Scientist: A binder has to pull part of its target's surface away from water, covering oily side chains while giving charged and polar groups new partners. How does a minibinder do that against the HEAT repeat domain-containing protein from Sphingobacteriaceae?

The target is: MLTQSELIKHISGTIGKARVLSLTQLMREHKFPLPELIDVTFHSDKNIAFRASWLLENLLIADTEHYCDDLPYLLQRFPEVNYPSSQRHFANIMIRLTGSKALASIKAMLAEQNLEPIVEKLFDWLIDPQILVAVKASSAEALLNMSNRYDWIADELANQMEFLMRDGTTAIQARGKMILNKLNSRKIK

The starting binder is: MDDFFSEYLDYMEDDIPDYYGLKGPKELEEAFEVAKKHPKDFGEFPDDPEDFFELLMRFLRKYRKQ

A model of the two together, with the target as the first chain:
Amino acid sequence: MLTQSELIKHISGTIGKARVLSLTQLMREHKFPLPELIDVTFHSDKNIAFRASWLLENLLIADTEHYCDDLPYLLQRFPEVNYPSSQRHFANIMIRLTGSKALASIKAMLAEQNLEPIVEKLFDWLIDPQILVAVKASSAEALLNMSNRYDWIADELANQMEFLMRDGTTAIQARGKMILNKLNSRKIK
Amino acid sequence: MDDFFSEYLDYMEDDIPDYYGLKGPKELEEAFEVAKKHPKDFGEFPDDPEDFFELLMRFLRKYRKQ
Repeated sequence: MLTQSELIKHISGTIGKARVLSLTQLMREHKFPLPELIDVTFHSDKNIAFRASWLLENLLIADTEHYCDDLPYLLQRFPEVNYPSSQRHFANIMIRLTGSKALASIKAMLAEQNLEPIVEKLFDWLIDPQILVAVKASSAEALLNMSNRYDWIADELANQMEFLMRDGTTAIQARGKMILNKLNSRKIK
Repeated sequence: MDDFFSEYLDYMEDDIPDYYGLKGPKELEEAFEVAKKHPKDFGEFPDDPEDFFELLMRFLRKYRKQ
């Protein structure tokens, strides 16, 4: 069975996309505990943490339902995330979990969770000028998905997207326009 | 440094963060070549790929305006 220490050794050096895919397959085959991978994303060595976050997103995208019982732990640790790549990967995972295409089991699990601490953290990232723009983009999309559940998200998200677009790249302006259009269409409904 | 760049290139191709204004792997390679020609201006290699992409894009914008 692959141990957490063995996983850390595998990602202590540089890896590539092919290695990420082979390691996620190995973790699935050996039933590596998802909470132990989540813990490695908080490793003090940022290189190990970033590689663990890269693995985590790829693993969950491949088989979200298999890890459904472990996702509450991810949600619990979400507000502690500080490294830029981990922030983006955790926000991307939230986009997947909260999207309209999420599996019924995932939607049922989320309905039983208090997601307000995650919403607050995503807004903290969106507002803080030190947070990198790719993190802000993923945060805004996750917040958009969650706006059906928490009515107050929509107006605050719209205000923050308009602010971000004023000096944003073409990609940020396009993403912000898409988000604003979706928020406006929900208001008309 | 080149080992880290190869890792970050694969990372970008797997999960491309175009929000920094990098339009694809070719532009990342261009930015890295500019940074290599100006090592004192570049400074230390960041230990997180998102910090690296943001720094490289700032570097490329600076030298394109000259």

Colleague: The structures and binding outcomes here are all computed, not measured. Each trial edits the working design, the best binder so far, and is compared with it.

Scientist: Then take E7K, Y11F and D18I. What do the original residues do?

Colleague: In the binder's first helix, E7 lies against target T14 and F50, hydrogen-bonds to the I15 backbone and forms a salt bridge with R51. Y11 rests on target F50, W54 and H89 and hydrogen-bonds to R88 and H89, while loop residue D18 grazes target A171. The variant ranks far worse and has no reliable binding pose. Putting lysine near target R51 and removing the tyrosine hydroxyl are both plausible causes.

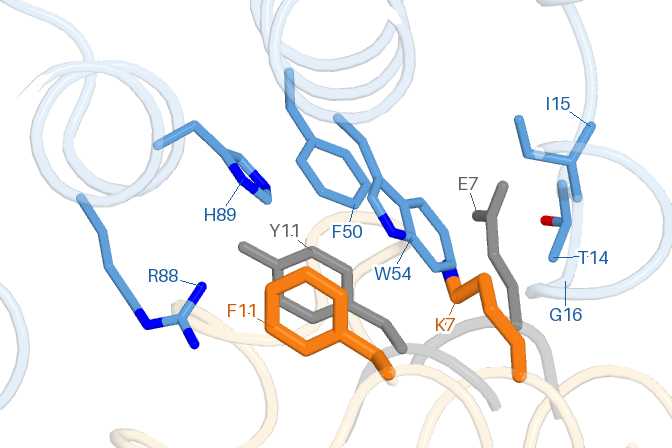
E7K and Y11F near target F50, W54, R88 and H89, with old side chains gray, new ones orange and target residues blue. Only one of the repeated predictions is pictured each time, with dashes for its possible hydrogen bonds; a bond that most other predictions lack is treated as absent in the text.

Scientist: What about Y19L, in the loop after that helix?

Colleague: Y19 contacts target V133, A134, A137, A171, I172 and R175, hydrogen-bonding to R175 and, through its backbone, to T169. Predicted binding is stronger with leucine, so Y19L is carried forward. L19 keeps those contacts except V133 and the hydrogen bonds, and binder D18 gains a salt bridge to target R175. A smaller side chain may let that arginine pair with an acid.

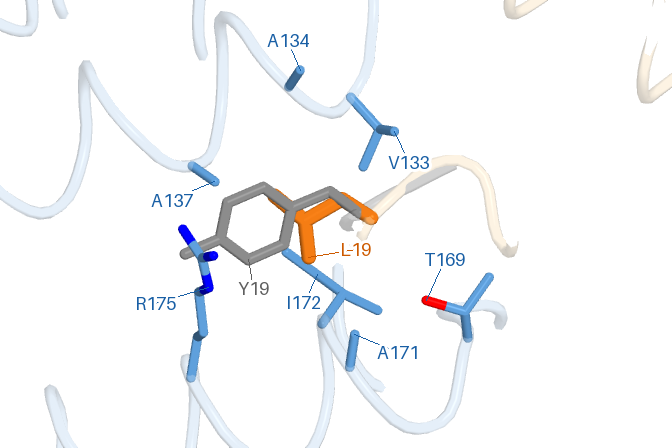
Y19L among target V133, A134, A137, I172 and R175.

Scientist: How do Y8V, D14E and E54I fare together?

Colleague: Y8 leans on target F50, D14 pairs with target K17 and hydrogen-bonds to W54, and E54, in the third helix, touches target L132. The calculation disfavors this set. E14 and I54 keep their partners, but V8 loses steady contact and binder D18 loses its salt bridge. Those losses may outweigh new contacts elsewhere, such as binder F4 against target F50.

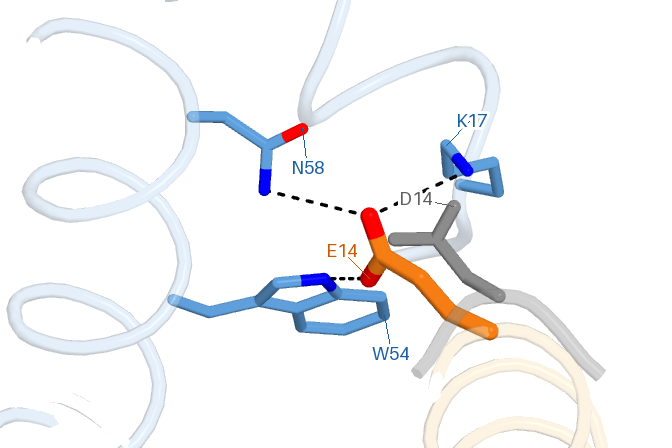
D14E beside target K17, W54 and N58.

Scientist: And F4Q with D15L?

Colleague: F4, in the first helix, only brushes target T14. Loop residue D15 forms a salt bridge with target R88, though it also sits near the negative E57. Predicted affinity decreases. Q4 hydrogen-bonds to target N47, while L15 touches R88 without pairing with its charge, which may be the cost.

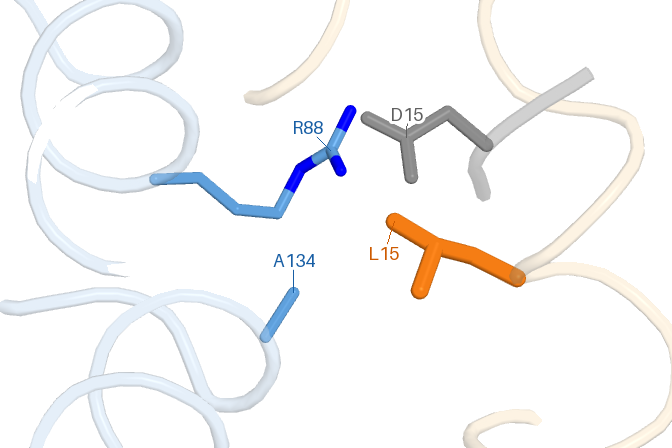
D15L near target R88 and A134, with the old binder laid onto the new pose.

Scientist: What does D15L do alone?

Colleague: It replaces the same acid between target R88 and E57, and the result is inferior by the score. Leucine again rests against R88, and binder Y20 loses contact with target V133. The salt bridge appears to be worth more than relief from the nearby like charge.

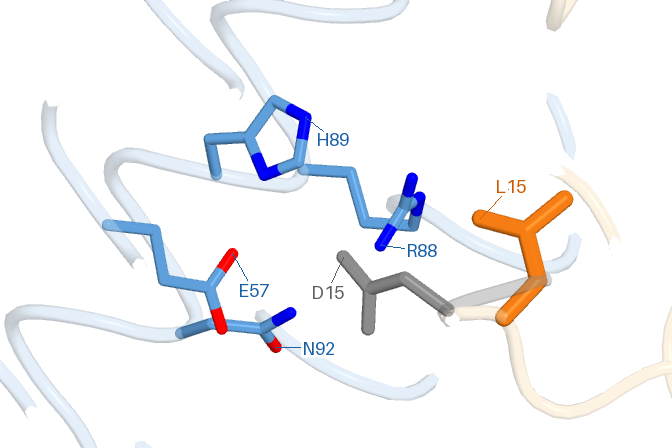
D15L with target E57, R88, H89 and N92.

Scientist: Suppose the edits are L19E, P25L and F53M.

Colleague: L19 sits against target A134, A137, A171, I172 and R175. P25 and F53, in the binder's second and third helices, have no lasting target contact. This variant ranks better, and all three edits enter the working design. E19 touches target V133 and A137 and forms a salt bridge with R175, although binder Y11 loses its hydrogen bond to target R88. Glutamate may suit a nonpolar patch bordered by arginine because it offers both a short hydrocarbon stem and a negative tip, but its contribution is not isolated.

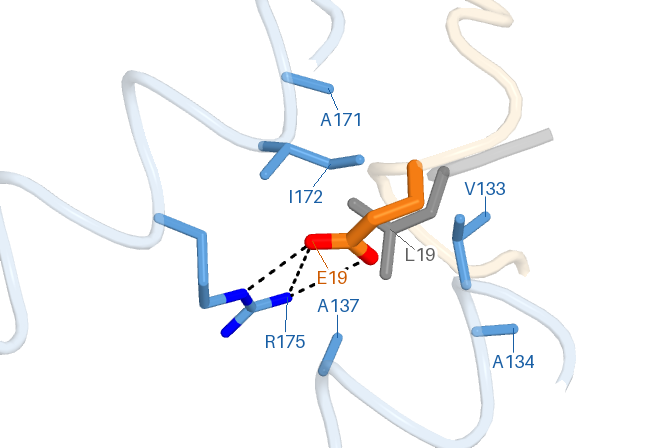
L19E among target V133, A137, I172 and R175.

Scientist: What happens with Y11Q and E50Q?

Colleague: Y11 lies on target F50, W54 and H89. E50, in the third helix, contacts target P84 and S85 and pairs with R88. Predicted binding is far weaker, and the binder cannot be placed with confidence. Glutamine supplies neither an aromatic face nor a negative charge, so either edit could be responsible.

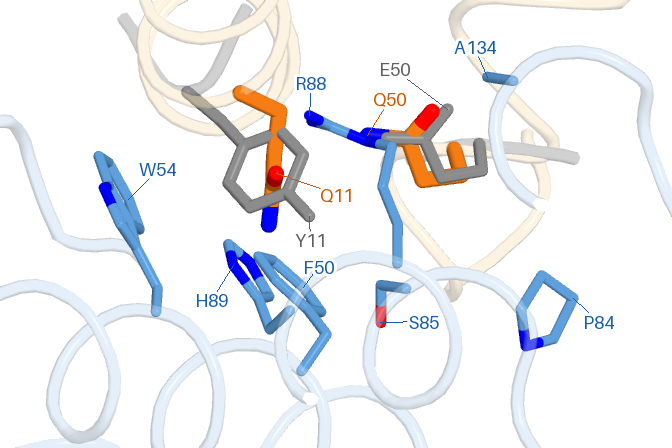
Y11Q and E50Q near target F50, W54, S85 and R88, with the variant laid onto the earlier design's pose.

Scientist: And V34L, in the second helix?

Colleague: V34 makes no steady contact with the target. The edit ranks worse. L34 makes none either, and binder F4 slips off target T14, but the contacts do not really explain the result.

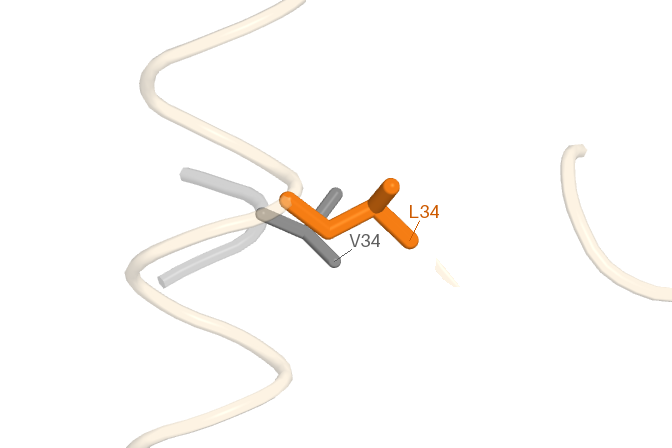
V34L, with no target residue close enough to be drawn.

Scientist: What about D14R?

Colleague: D14 forms a salt bridge with target K17 and hydrogen-bonds to W54 and N58. Predicted affinity decreases sharply, and no dependable pose emerges. Arginine probably repels the lysine, and its side chain cannot accept hydrogen bonds as aspartate does.

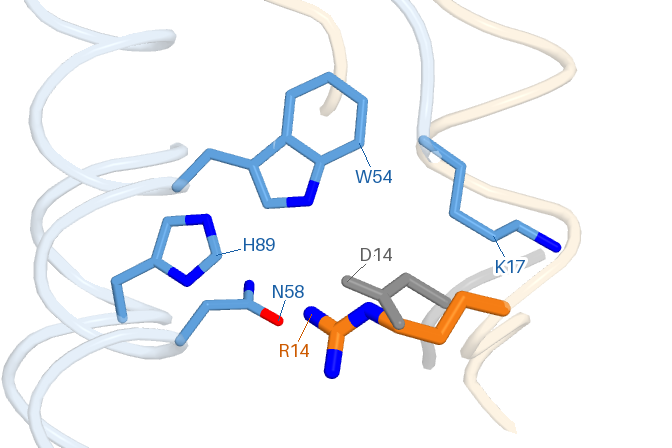
D14R beside target K17, W54, N58 and H89.

Scientist: How does E50I compare with the working design?

Colleague: E50 lies over target P84 and S85 and balances the charge of R88. The isoleucine variant is far inferior by the score, with no convincing placement on the target. This single edit suggests that a branched hydrocarbon cannot stand in for the acid beside R88.

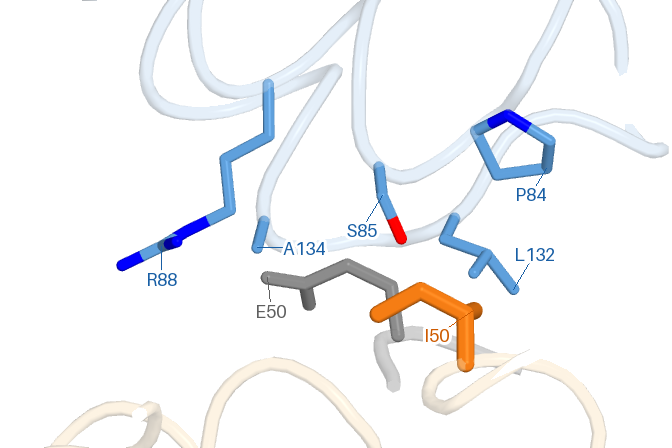
E50I near target P84, S85 and R88.

Scientist: What comes of pairing F4Q with D10N?

Colleague: F4 now touches target T14. D10, in the same helix, contacts target G16 and K17 and hydrogen-bonds to the K17 backbone. The calculation favors the pair, and both edits are kept. Q4 hydrogen-bonds to target N47, while N10 retains G16 and the backbone bond, which needs no charge. The added polar contact may help, though neither edit can take the credit alone.

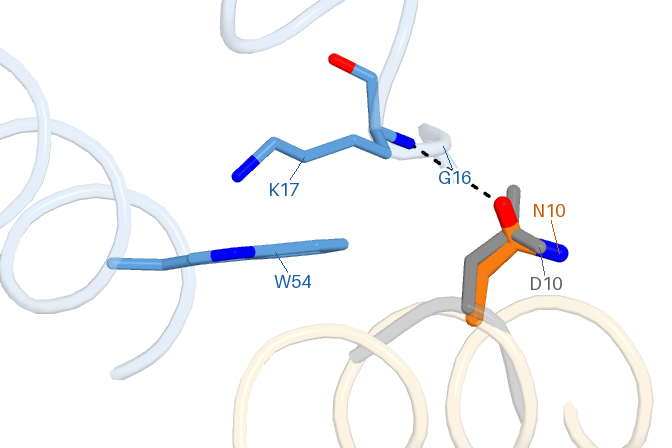
D10N beside target G16, K17 and W54.

Scientist: Consider Y11S, D18Y and E50I.

Colleague: Y11 covers target F50, W54 and H89, while D18 and E50 pair with target R175 and R88, respectively. This combination ranks far worse and leaves the pose uncertain. E50I is already very costly alone, so the trial says little about the other edits.

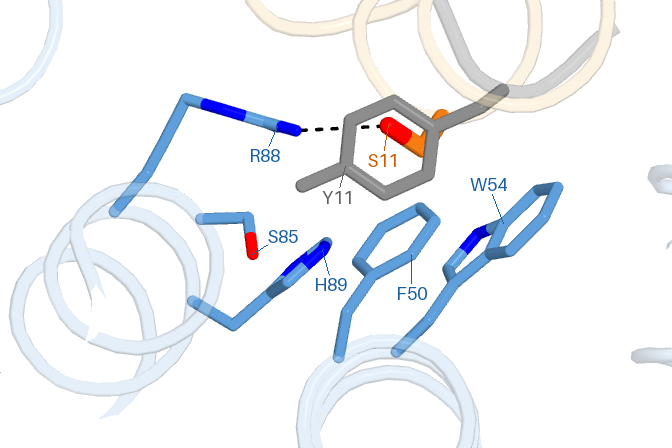
Y11S near target F50, W54, R88 and H89.

Scientist: What about D48N, E50Q and E54V?

Colleague: Loop residue D48 sits on target P84 and S85, hydrogen-bonding to the serine's side chain and backbone. E50 pairs with target R88, and E54 touches target L132. Predicted binding is much weaker, with no trustworthy pose. The amides roughly preserve shape, which points toward lost charge as a cause, without establishing which position matters most.

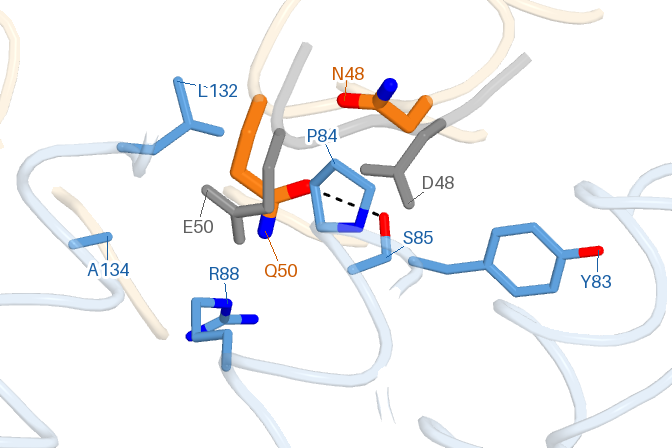
E50Q and D48N near target Y83, P84, S85 and R88.

Scientist: And P17A, E19K and E54P?

Colleague: Loop residue P17 rests on target R88 and A134. E19 pairs with target R175 and touches V133, A137 and I172, while E54 meets target L132. The variant is strongly disfavored by the calculation. A17 has no steady contact, K19 lies near the positive target R88, P54 only skims L132, and binder D18 loses its salt bridge. Charge repulsion, a looser loop and proline within a helix could all contribute.

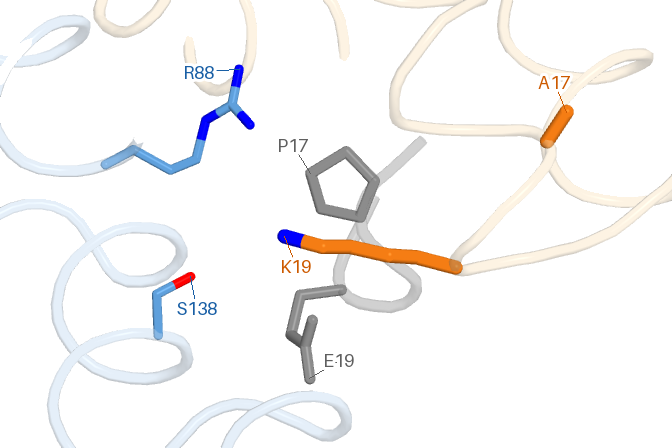
E19K and P17A near target R88 and S138, with the old binder laid onto the new pose.

Scientist: Where do E7S, Y8S and P17F lead?

Colleague: E7 engages target T14, I15, F50 and R51, Y8 also leans on F50, and P17 contacts target R88 and A134. Predicted affinity decreases greatly, and there is no reliable pose to inspect. The serines may be too short to cover F50 or reach R51, and phenylalanine may crowd the loop.

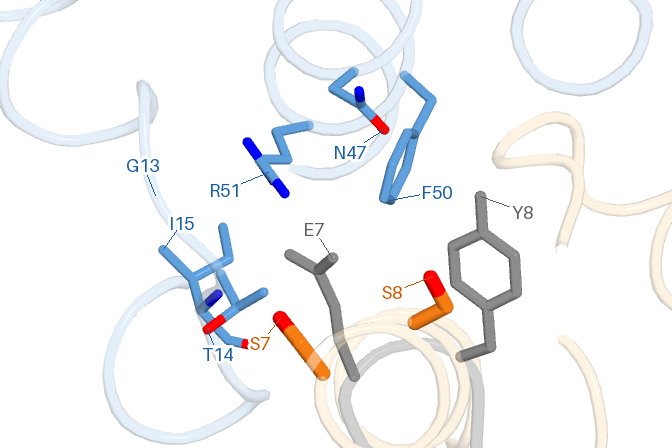
E7S and Y8S near target T14, I15, F50 and R51, with the variant laid onto the earlier design's pose.

Scientist: What do Y8M and N10D do?

Colleague: Y8 touches target F50, while N10 contacts target G16 and the K17 backbone. The pair ranks worse. M8 has no stable contact, although D10 keeps the backbone bond and adds contact with target K17 and W54. Losing the ring against F50 would fit the earlier trial containing Y8V, but restoring aspartate may also matter.

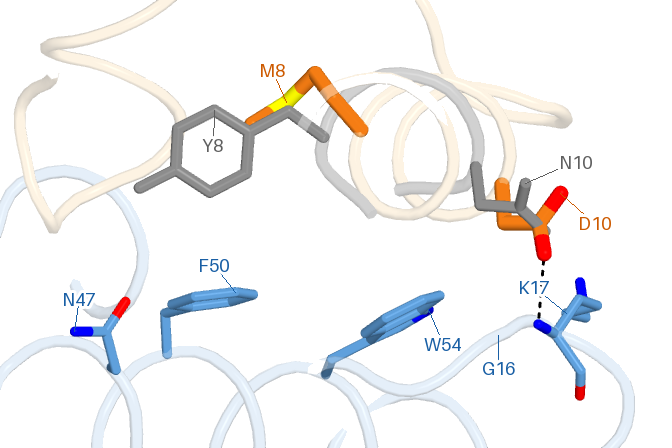
N10D and Y8M near target G16, K17, F50 and W54.

Scientist: Which design comes out best overall?

Colleague: The one carrying F4Q, D10N, Y19E by way of leucine, P25L and F53M. It ranks far better than the start, and its interface is predicted with confidence.

Its sequence is: MDDQFSEYLNYMEDDIPDEYGLKGLKELEEAFEVAKKHPKDFGEFPDDPEDFMELLMRFLRKYRKQ

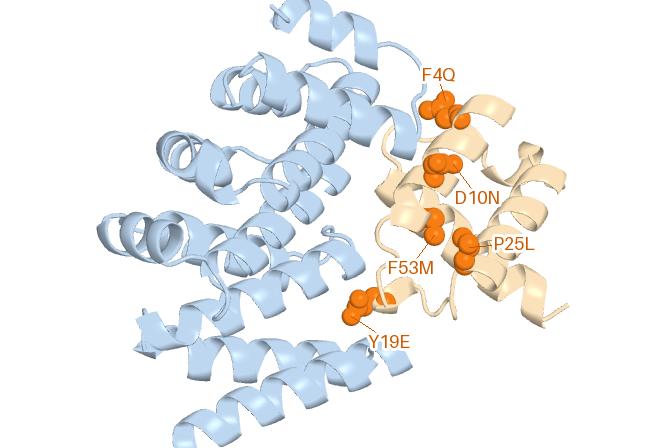
The whole final complex, with the target pale blue, the binder pale orange and side chains that differ from the start as orange spheres.

Scientist: So what does this target want from a binder?

Colleague: The predictions favor acids facing the target's positive side chains, arranged around an aromatic center. Single edits give the clearest support to binder D14 against target K17, and to binder D15 and E50 against target R88. Combined edits suggest keeping binder E7 near target R51, D18 and E19 near target R175, and D48 on target S85. They also support binder Y8 and Y11 over the patch formed by target F50, W54 and H89, with neutral amides at binder positions 4 and 10 for hydrogen bonding.

The predictions disfavor reversing those acids' charges, exchanging them for hydrocarbons or amides, and replacing the central tyrosines, though much of that evidence comes from grouped edits. Aromatic bulk is not favored everywhere: at binder position 19, leucine ranks better than tyrosine, and the best design places glutamate there, within reach of target R175.